# Tuning a minibinder against a Paenibacillus hydrolase

The target is a metal-dependent hydrolase from Paenibacillus.

Target sequence: MDAIRYPIGPFTPQEEPTKEERQQFIGQIPAIVPTLRQIIMNLTPSELDASYREGGWSIRQIIHHLADNDMNAYLRFKRALTEDEPMASSYREDLWAELSDYSEVPIENSLTLLETLHFRFLILLKELKPEDFQRTMRTQVLGSITLDIALQRFVWHNRHHIAQITSISKREMRSLLEERRP

Starting minibinder: GFEEVLKLAEKAAENGNVSQEPFEKIAEKLEEAYEDFDEGDEEEESILDRIFYIMAVLFSPRLFAFLKR

The two are predicted to dock like this:
């Protein structure tokens, strides 16, 4: 497993989370955007365009990708609640990251989109009954997954990309500390 | 060690305190603890990662670079 690409490891879901575990996953959502804002608020435009690894996405691209991913995940959730095991279409995130809205739209617009989307998602999640989380969707990579697993993937995916962004700051801090070692 | 630095960083995070004085205190203590850091110690690496995460969230790399002066 490549620790640079997967700083918090691969997605490893709890197949049958308890009610308390489910609430803990839901409870992580409100902190996502405030954490992102805190991390990036002092970054220069040059730093926003820095890649988290050689050949990887810039911080700017990661932010826009989070907005796209969370929109797709939100819509997949609603389809799974209203259809019988719908197909959750994959998308070419690598090609989406090259479209003009990733380069031309300020990151603030995607942060605002994430805020409003997460608010809507939290309202939706709070009204669901335990049996709703047993509903499924079909994915190309993971096969049939429950909404319990989809919720965990949503939270993991956001944490995964936050960790990629913070890895830049961690490497810089470590480099400065190494410079100062006797 | 790193445990002391982590407690300081966690306290600053709880209070939302990003002012110059708490940052300087945490940074100084981190530098001191890092002098004796054993890169092979998985427990110390884990604590250090937590410290770095908190520092990245509370402070930018530019604030940490301030200590270079």
């Amino acid at each position: 497993m490549d620790a640079i690409r997967y700083p918090i490891g691969p997605f490893t879901p709890q197949e049958e989370p308890t009610k308390e575990e489910r609430q803990q996953f839901i409870g992580q959502i409100p902190a996502i955007v405030p954490t992102l804002r805190q991390i990036i608020m002092n970054l220069t435009p040059s730093e926003l365009d820095a890649s988290y690894r050689e050949g990887g996405w810039s911080i700017r691209q990661i932010i826009h990708h989070l907005a796209d991913n969370d929109m797709n995940a939100y819509l997949r959730f609603k389809r799974a609640l209203t259809e019988d095991e719908p197909m959750a279409s994959s998308y070419r995130e690598d090609l989406w990251a090259e479209l003009s809205d990733y380069s031309e739209v300020p990151i603030e617009n995607s942060l605002t989109l994430l805020e409003t989307l997460h608010f809507r998602f939290l309202i939706l999640l709070k009204e669901l009954k335990p049996e709703d989380f047993q509903r499924t969707m079909r994915t190309q990579v993971l096969g049939s997954i429950t909404l319990d697993i989809a919720l965990q993937r949503f939270v993991w995916h956001n944490r995964h990309h936050i960790a990629q962004i913070t890895s830049i700051s961690k490497r810089e801090m470590r480099s400065l500390l190494e410079e100062r070692r006797p | 060690g790193f445990e002391e630095v982590l407690k300081l960083a966690e306290k600053a995070a709880e209070n939302g305190n990003v002012s110059q004085e708490p940052f300087e205190k945490i940074a100084e203590k981190l530098e001191e603890a890092y002098e004796d850091f054993d890169e092979g110690d998985e427990e110390e690496e884990s604590i250090l990662d937590r410290i770095f995460y908190i520092m990245a969230v509370l402070f930018s790399p530019r604030l940490f670079a301030f200590l270079k002066r």

Every structure and effect described here comes from computational prediction, not measurement.

## 1. Y34→E

Consider Y34→E, in the binder's second helix. Does it raise, lower or preserve predicted binding? It lowers it.

The tyrosine lies against target L177, E178 and R181, hydrogen bonds to R174 and E178, and makes a backbone hydrogen bond with R181. With glutamate, the binder has no reliable placement. Losing the ring and putting a negative charge near target E178 probably both hurt.

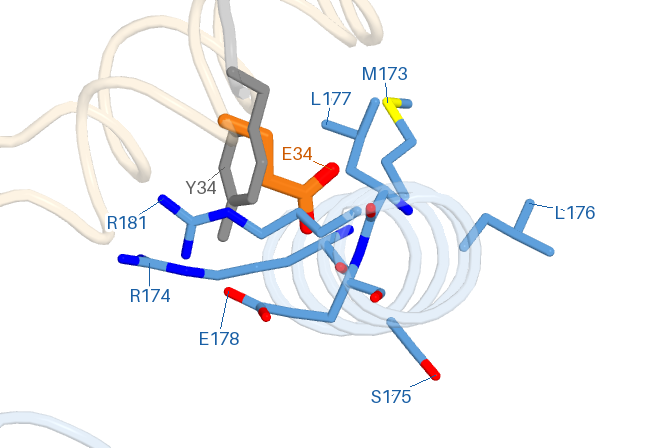
Y34→E laid onto the earlier pose, with the old side chain gray, the new one orange and target residues, including R174, L177, E178 and R181, blue. Only one of the repeated predictions is pictured each time, with dashes for its possible hydrogen bonds; a bond that most other predictions lack is treated as absent in the text.

## 2. Y34→K

Does Y34→K make the modelled association less stable? Yes, it becomes less stable.

Lysine might seem a natural partner for target E178, yet no dependable arrangement replaces the tyrosine's contacts. Since both charges fare worse, the site likely values a broad ring that can pack and hydrogen bond at once.

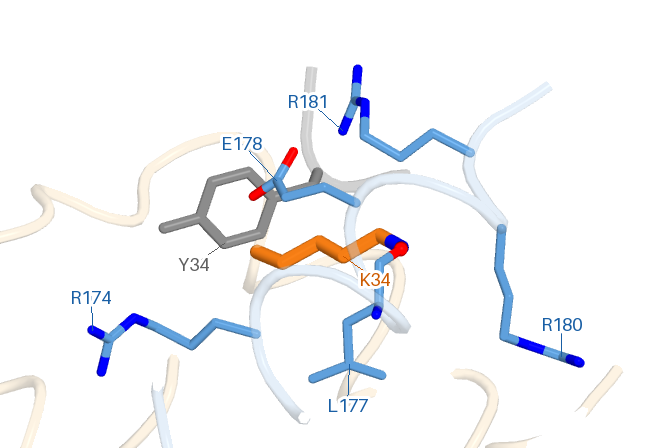
Y34→K with target R174, L177, E178, R180 and R181.

## 3. V57→A

What does V57→A, in the binder's third helix, do to the strength of the complex? It is predicted to weaken it.

Valine nestles against Q38 and I39 on a target helix. The alanine mutant cannot be positioned with confidence, plausibly because a lone methyl group covers too little of that surface.

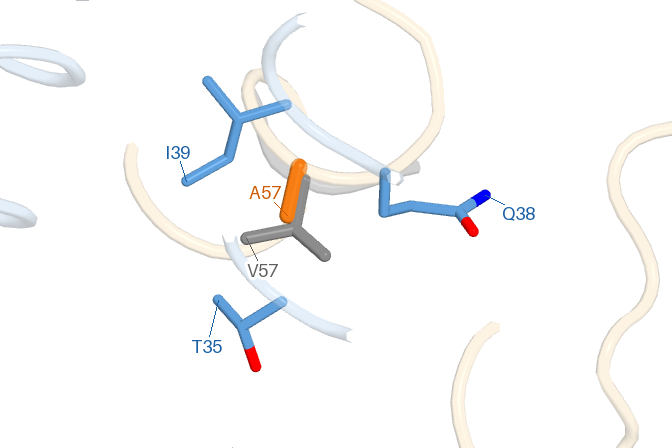
V57→A superimposed on the earlier pose, beside target T35, Q38 and I39.

## 4. R62→F

Might the R62→F mutant be expected to bind more poorly? No, predicted binding is similar.

From the binder's fourth helix, arginine touches target N42 and T44 and hydrogen bonds to the N42 backbone. Phenylalanine finds no lasting partner, and binder Y53 leaves target T166. However, binder F66 now meets target L176, and binder L67 meets target S169 and E172, which may compensate. The starting design remains the current lead.

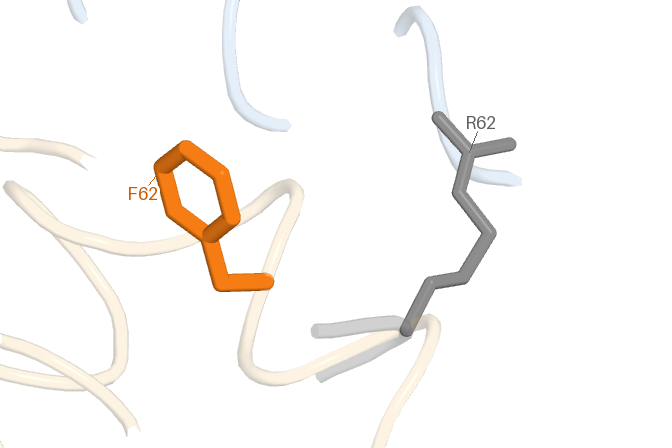
R62→F with the old binder laid onto the new pose and no target residue near enough to draw.

## 5. E31→Q

Is E31→Q best classed as affinity-enhancing, affinity-reducing or neutral? The prediction is neutral.

This second-helix glutamate rests against target L177 and R180 and forms a salt bridge with the latter. Glutamine keeps the packing and offers a hydrogen bond instead, so the charge seems dispensable. Elsewhere, binder Y53 reaches target I162, and binder S60 hydrogen bonds to target S169. The mutation is not kept.

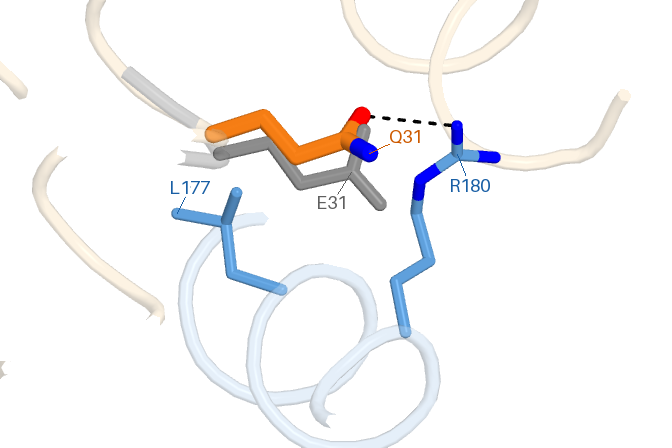
E31→Q beside target L177 and R180.

## 6. V57→S

Is the V57→S mutant a poorer binder than the current lead? Yes, it is computed to be poorer.

Valine's packing against target Q38 and I39 gives way to an uncertain binding position. Serine, like alanine, is smaller than valine, so missing bulk could explain both results.

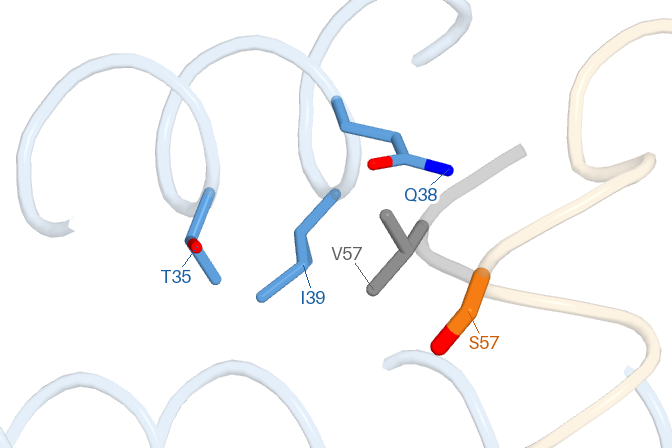
V57→S with target T35, Q38 and I39.

## 7. V57→L

Consider V57→L. Does predicted binding rise, fall or hold steady? It falls.

Leucine is hydrophobic too, but no convincing complex emerges to match valine's fit against target Q38 and I39. It is longer and branches farther from the backbone, which suggests that the site is selective about size and shape.

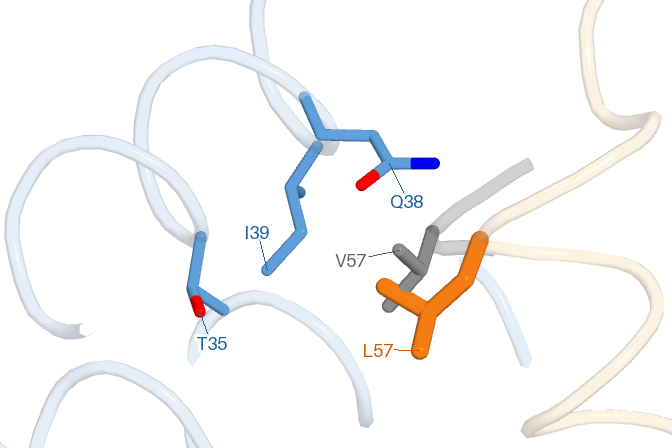
V57→L with target T35, Q38 and I39.

## 8. F37→E

Does F37→E, in the loop after the binder's second helix, destabilize the association? Yes, the modelled complex is less stable.

Phenylalanine's contact here is a backbone hydrogen bond with target R181, and the mutant has no trustworthy pose. Glutamate could in principle make the same bond, so the contacts do not explain the loss. Extra negative charge near target E178 is one possibility.

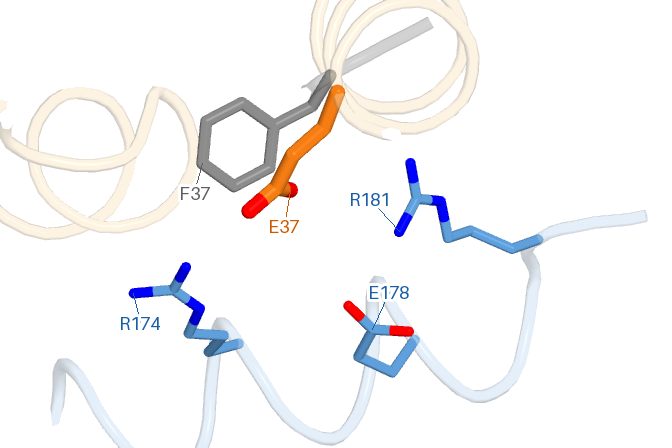
F37→E laid onto the earlier pose, near target R174, E178 and R181.

## 9. K68→M

What does K68→M do to the strength of the complex? It is predicted to strengthen it, and this mutant becomes the current lead.

Lysine, in the binder's fourth helix, leans on target L176. Methionine instead lies against target R180 and makes a backbone hydrogen bond with it. An uncharged, flexible side chain is probably a more comfortable neighbor for arginine than another positive charge.

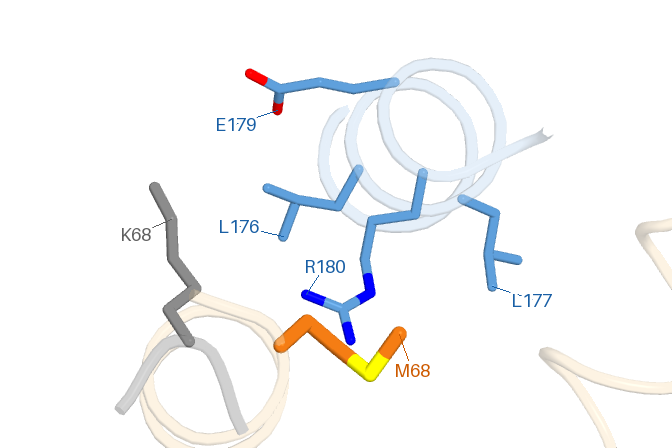
K68→M among target L176, L177, E179 and R180.

## 10. Y53→T

Might Y53→T be expected to make binding poorer? No, better binding is predicted, and T53 joins M68 in the current lead.

Before the change, this third-helix tyrosine sits against target I162 and T166. Threonine trades that packing for a hydrogen bond to target K170, which may suit a short polar side chain. Other shifts could contribute: binder P61 and M68 gain contact with target L43 and L176, respectively, while binder Y34 loses its hydrogen bond to target R174.

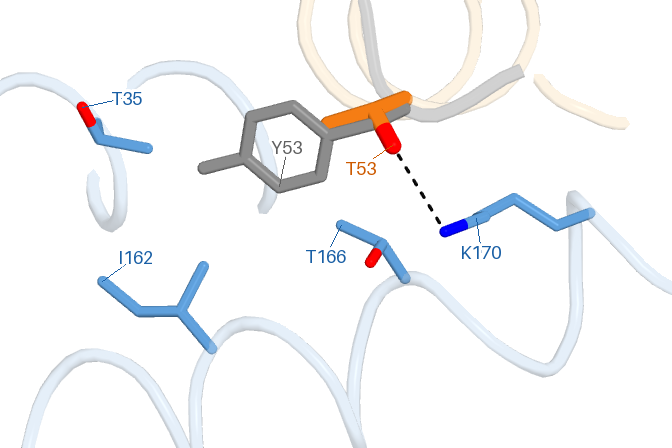
Y53→T with target T35, I162, T166 and K170.

## 11. P61→I

Does P61→I count as affinity-enhancing, affinity-reducing or neutral? It is predicted to be strongly affinity-reducing.

Proline, in the binder's fourth helix, touches L43 in a target loop. With isoleucine, the binder's placement becomes unreliable. Proline's compact ring restricts the backbone, so a bulkier replacement may alter the helix's geometry or crowd the loop.

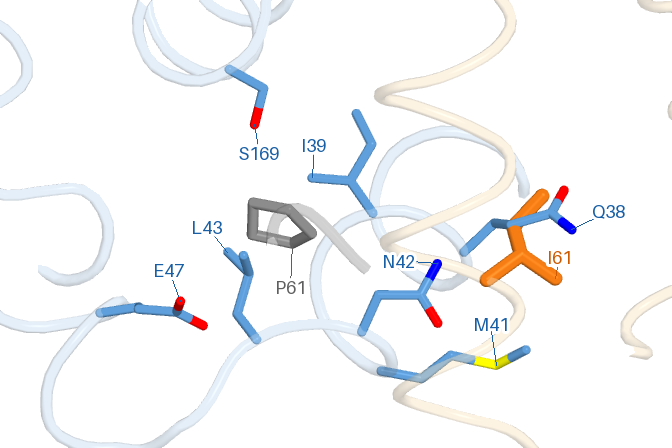
P61→I superimposed on the earlier pose, with target residues including M41, N42, L43 and E47.

## 12. F52→L

Is the F52→L mutant a poorer binder than the current lead? No, it is computed to be about equivalent.

From the third helix, phenylalanine spans target K170, M173, R174 and L177. Leucine reaches all but L177, which also loses contact with binder E31. In possible compensation, binder L48 meets target R174, and binder R62 hydrogen bonds to the target's N42 backbone. An aromatic ring appears optional here, though the current lead keeps F52.

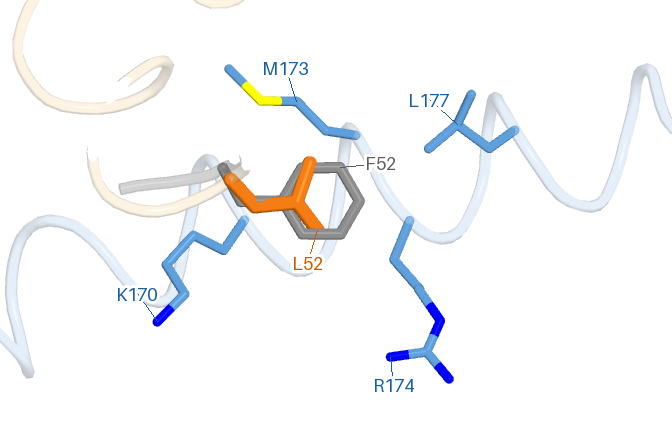
F52→L beside target K170, M173, R174 and L177.

## 13. L58→N

Consider L58→N, in the binder's third helix. Does it raise, lower or preserve predicted binding? It raises it, and the mutation is carried forward.

Both residues make a backbone hydrogen bond with target N42, so the direct contact does not explain the gain. Binder Q20 and R62 pick up hydrogen bonds to that same asparagine, while binder E35 parts from target P182. A polar residue at position 58 may favor this network indirectly.

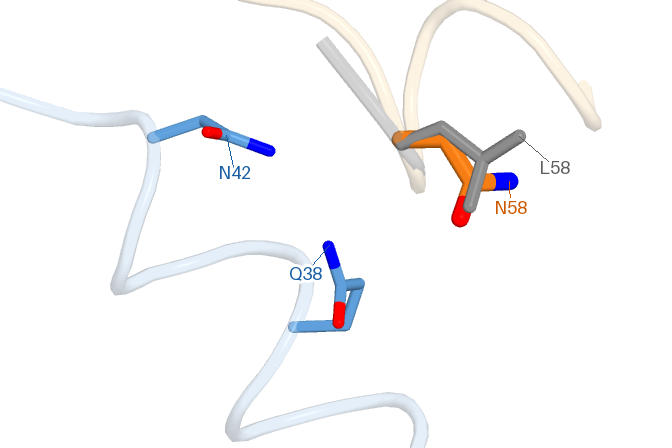
L58→N near target Q38 and N42.

## 14. V57→T

Does V57→T make the association less stable? No, modelled stability is about the same, and valine stays.

In the current lead, valine touches target T35, Q38 and I39 and has a backbone hydrogen bond with N42. Threonine retains only the Q38 and I39 packing. Unlike alanine, serine and leucine, which were tried in the starting design, it shares valine's size and branching. Shape therefore seems to matter more than polarity.

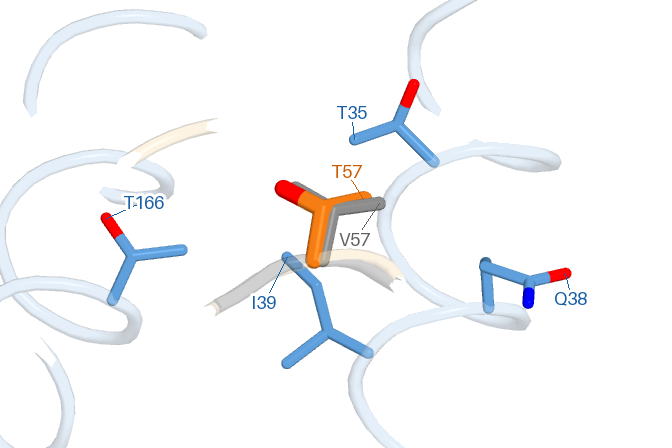
V57→T with target T35, Q38, I39 and T166.

## 15. E39→Q

What does E39→Q, in a binder loop, do to the strength of the complex? It is predicted to weaken it, so glutamate is retained.

Glutamate sits near the like charge of target E178 but also forms a salt bridge with target R181. Glutamine removes the repulsion and hydrogen bonds to E178, at the price of that bridge. The salt bridge is apparently worth more.

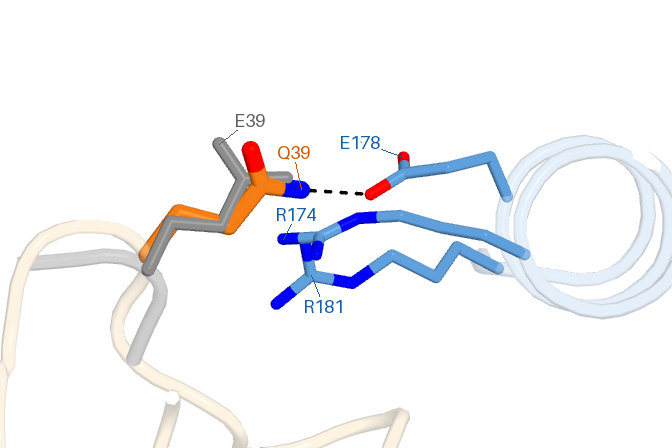
E39→Q near target R174, E178 and R181.

## What this target wants

The best design of the series carries Y53→T/L58→N/K68→M. Its predicted binding is far better than the starting design's, and its interface is confidently modelled.

Final sequence: GFEEVLKLAEKAAENGNVSQEPFEKIAEKLEEAYEDFDEGDEEEESILDRIFTIMAVNFSPRLFAFLMR

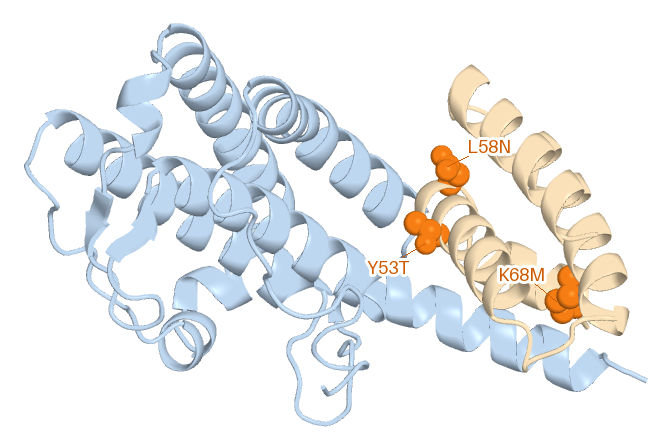
The whole final complex, with the target pale blue, the binder pale orange and the side chains changed by Y53→T/L58→N/K68→M as orange spheres.

The predictions favor a binder that covers two target patches. The first runs from T166 to R181, where binder L30, Y34, F52, M55, F64 and M68 cover the target's hydrophobic M173, L176 and L177. Binder position 34 prefers tyrosine to glutamate or lysine, 52 accepts phenylalanine or leucine, and 68 prefers methionine to lysine. The surrounding target charges suit polar partners: threonine at 53 for K170, glutamate at 39 for R181, and glutamate or glutamine at 31 for R180.

At the second patch, from target T35 to E47, the predictions favor a valine-shaped side chain at binder position 57, asparagine at 58 and proline at 61. Binder R62 also makes contact there, though the starting design tolerates its replacement.

The changes to avoid are a charged residue at binder position 34, glutamate in place of F37, loss of the charge at 39, a smaller or longer side chain at 57 and, above all, isoleucine in place of P61.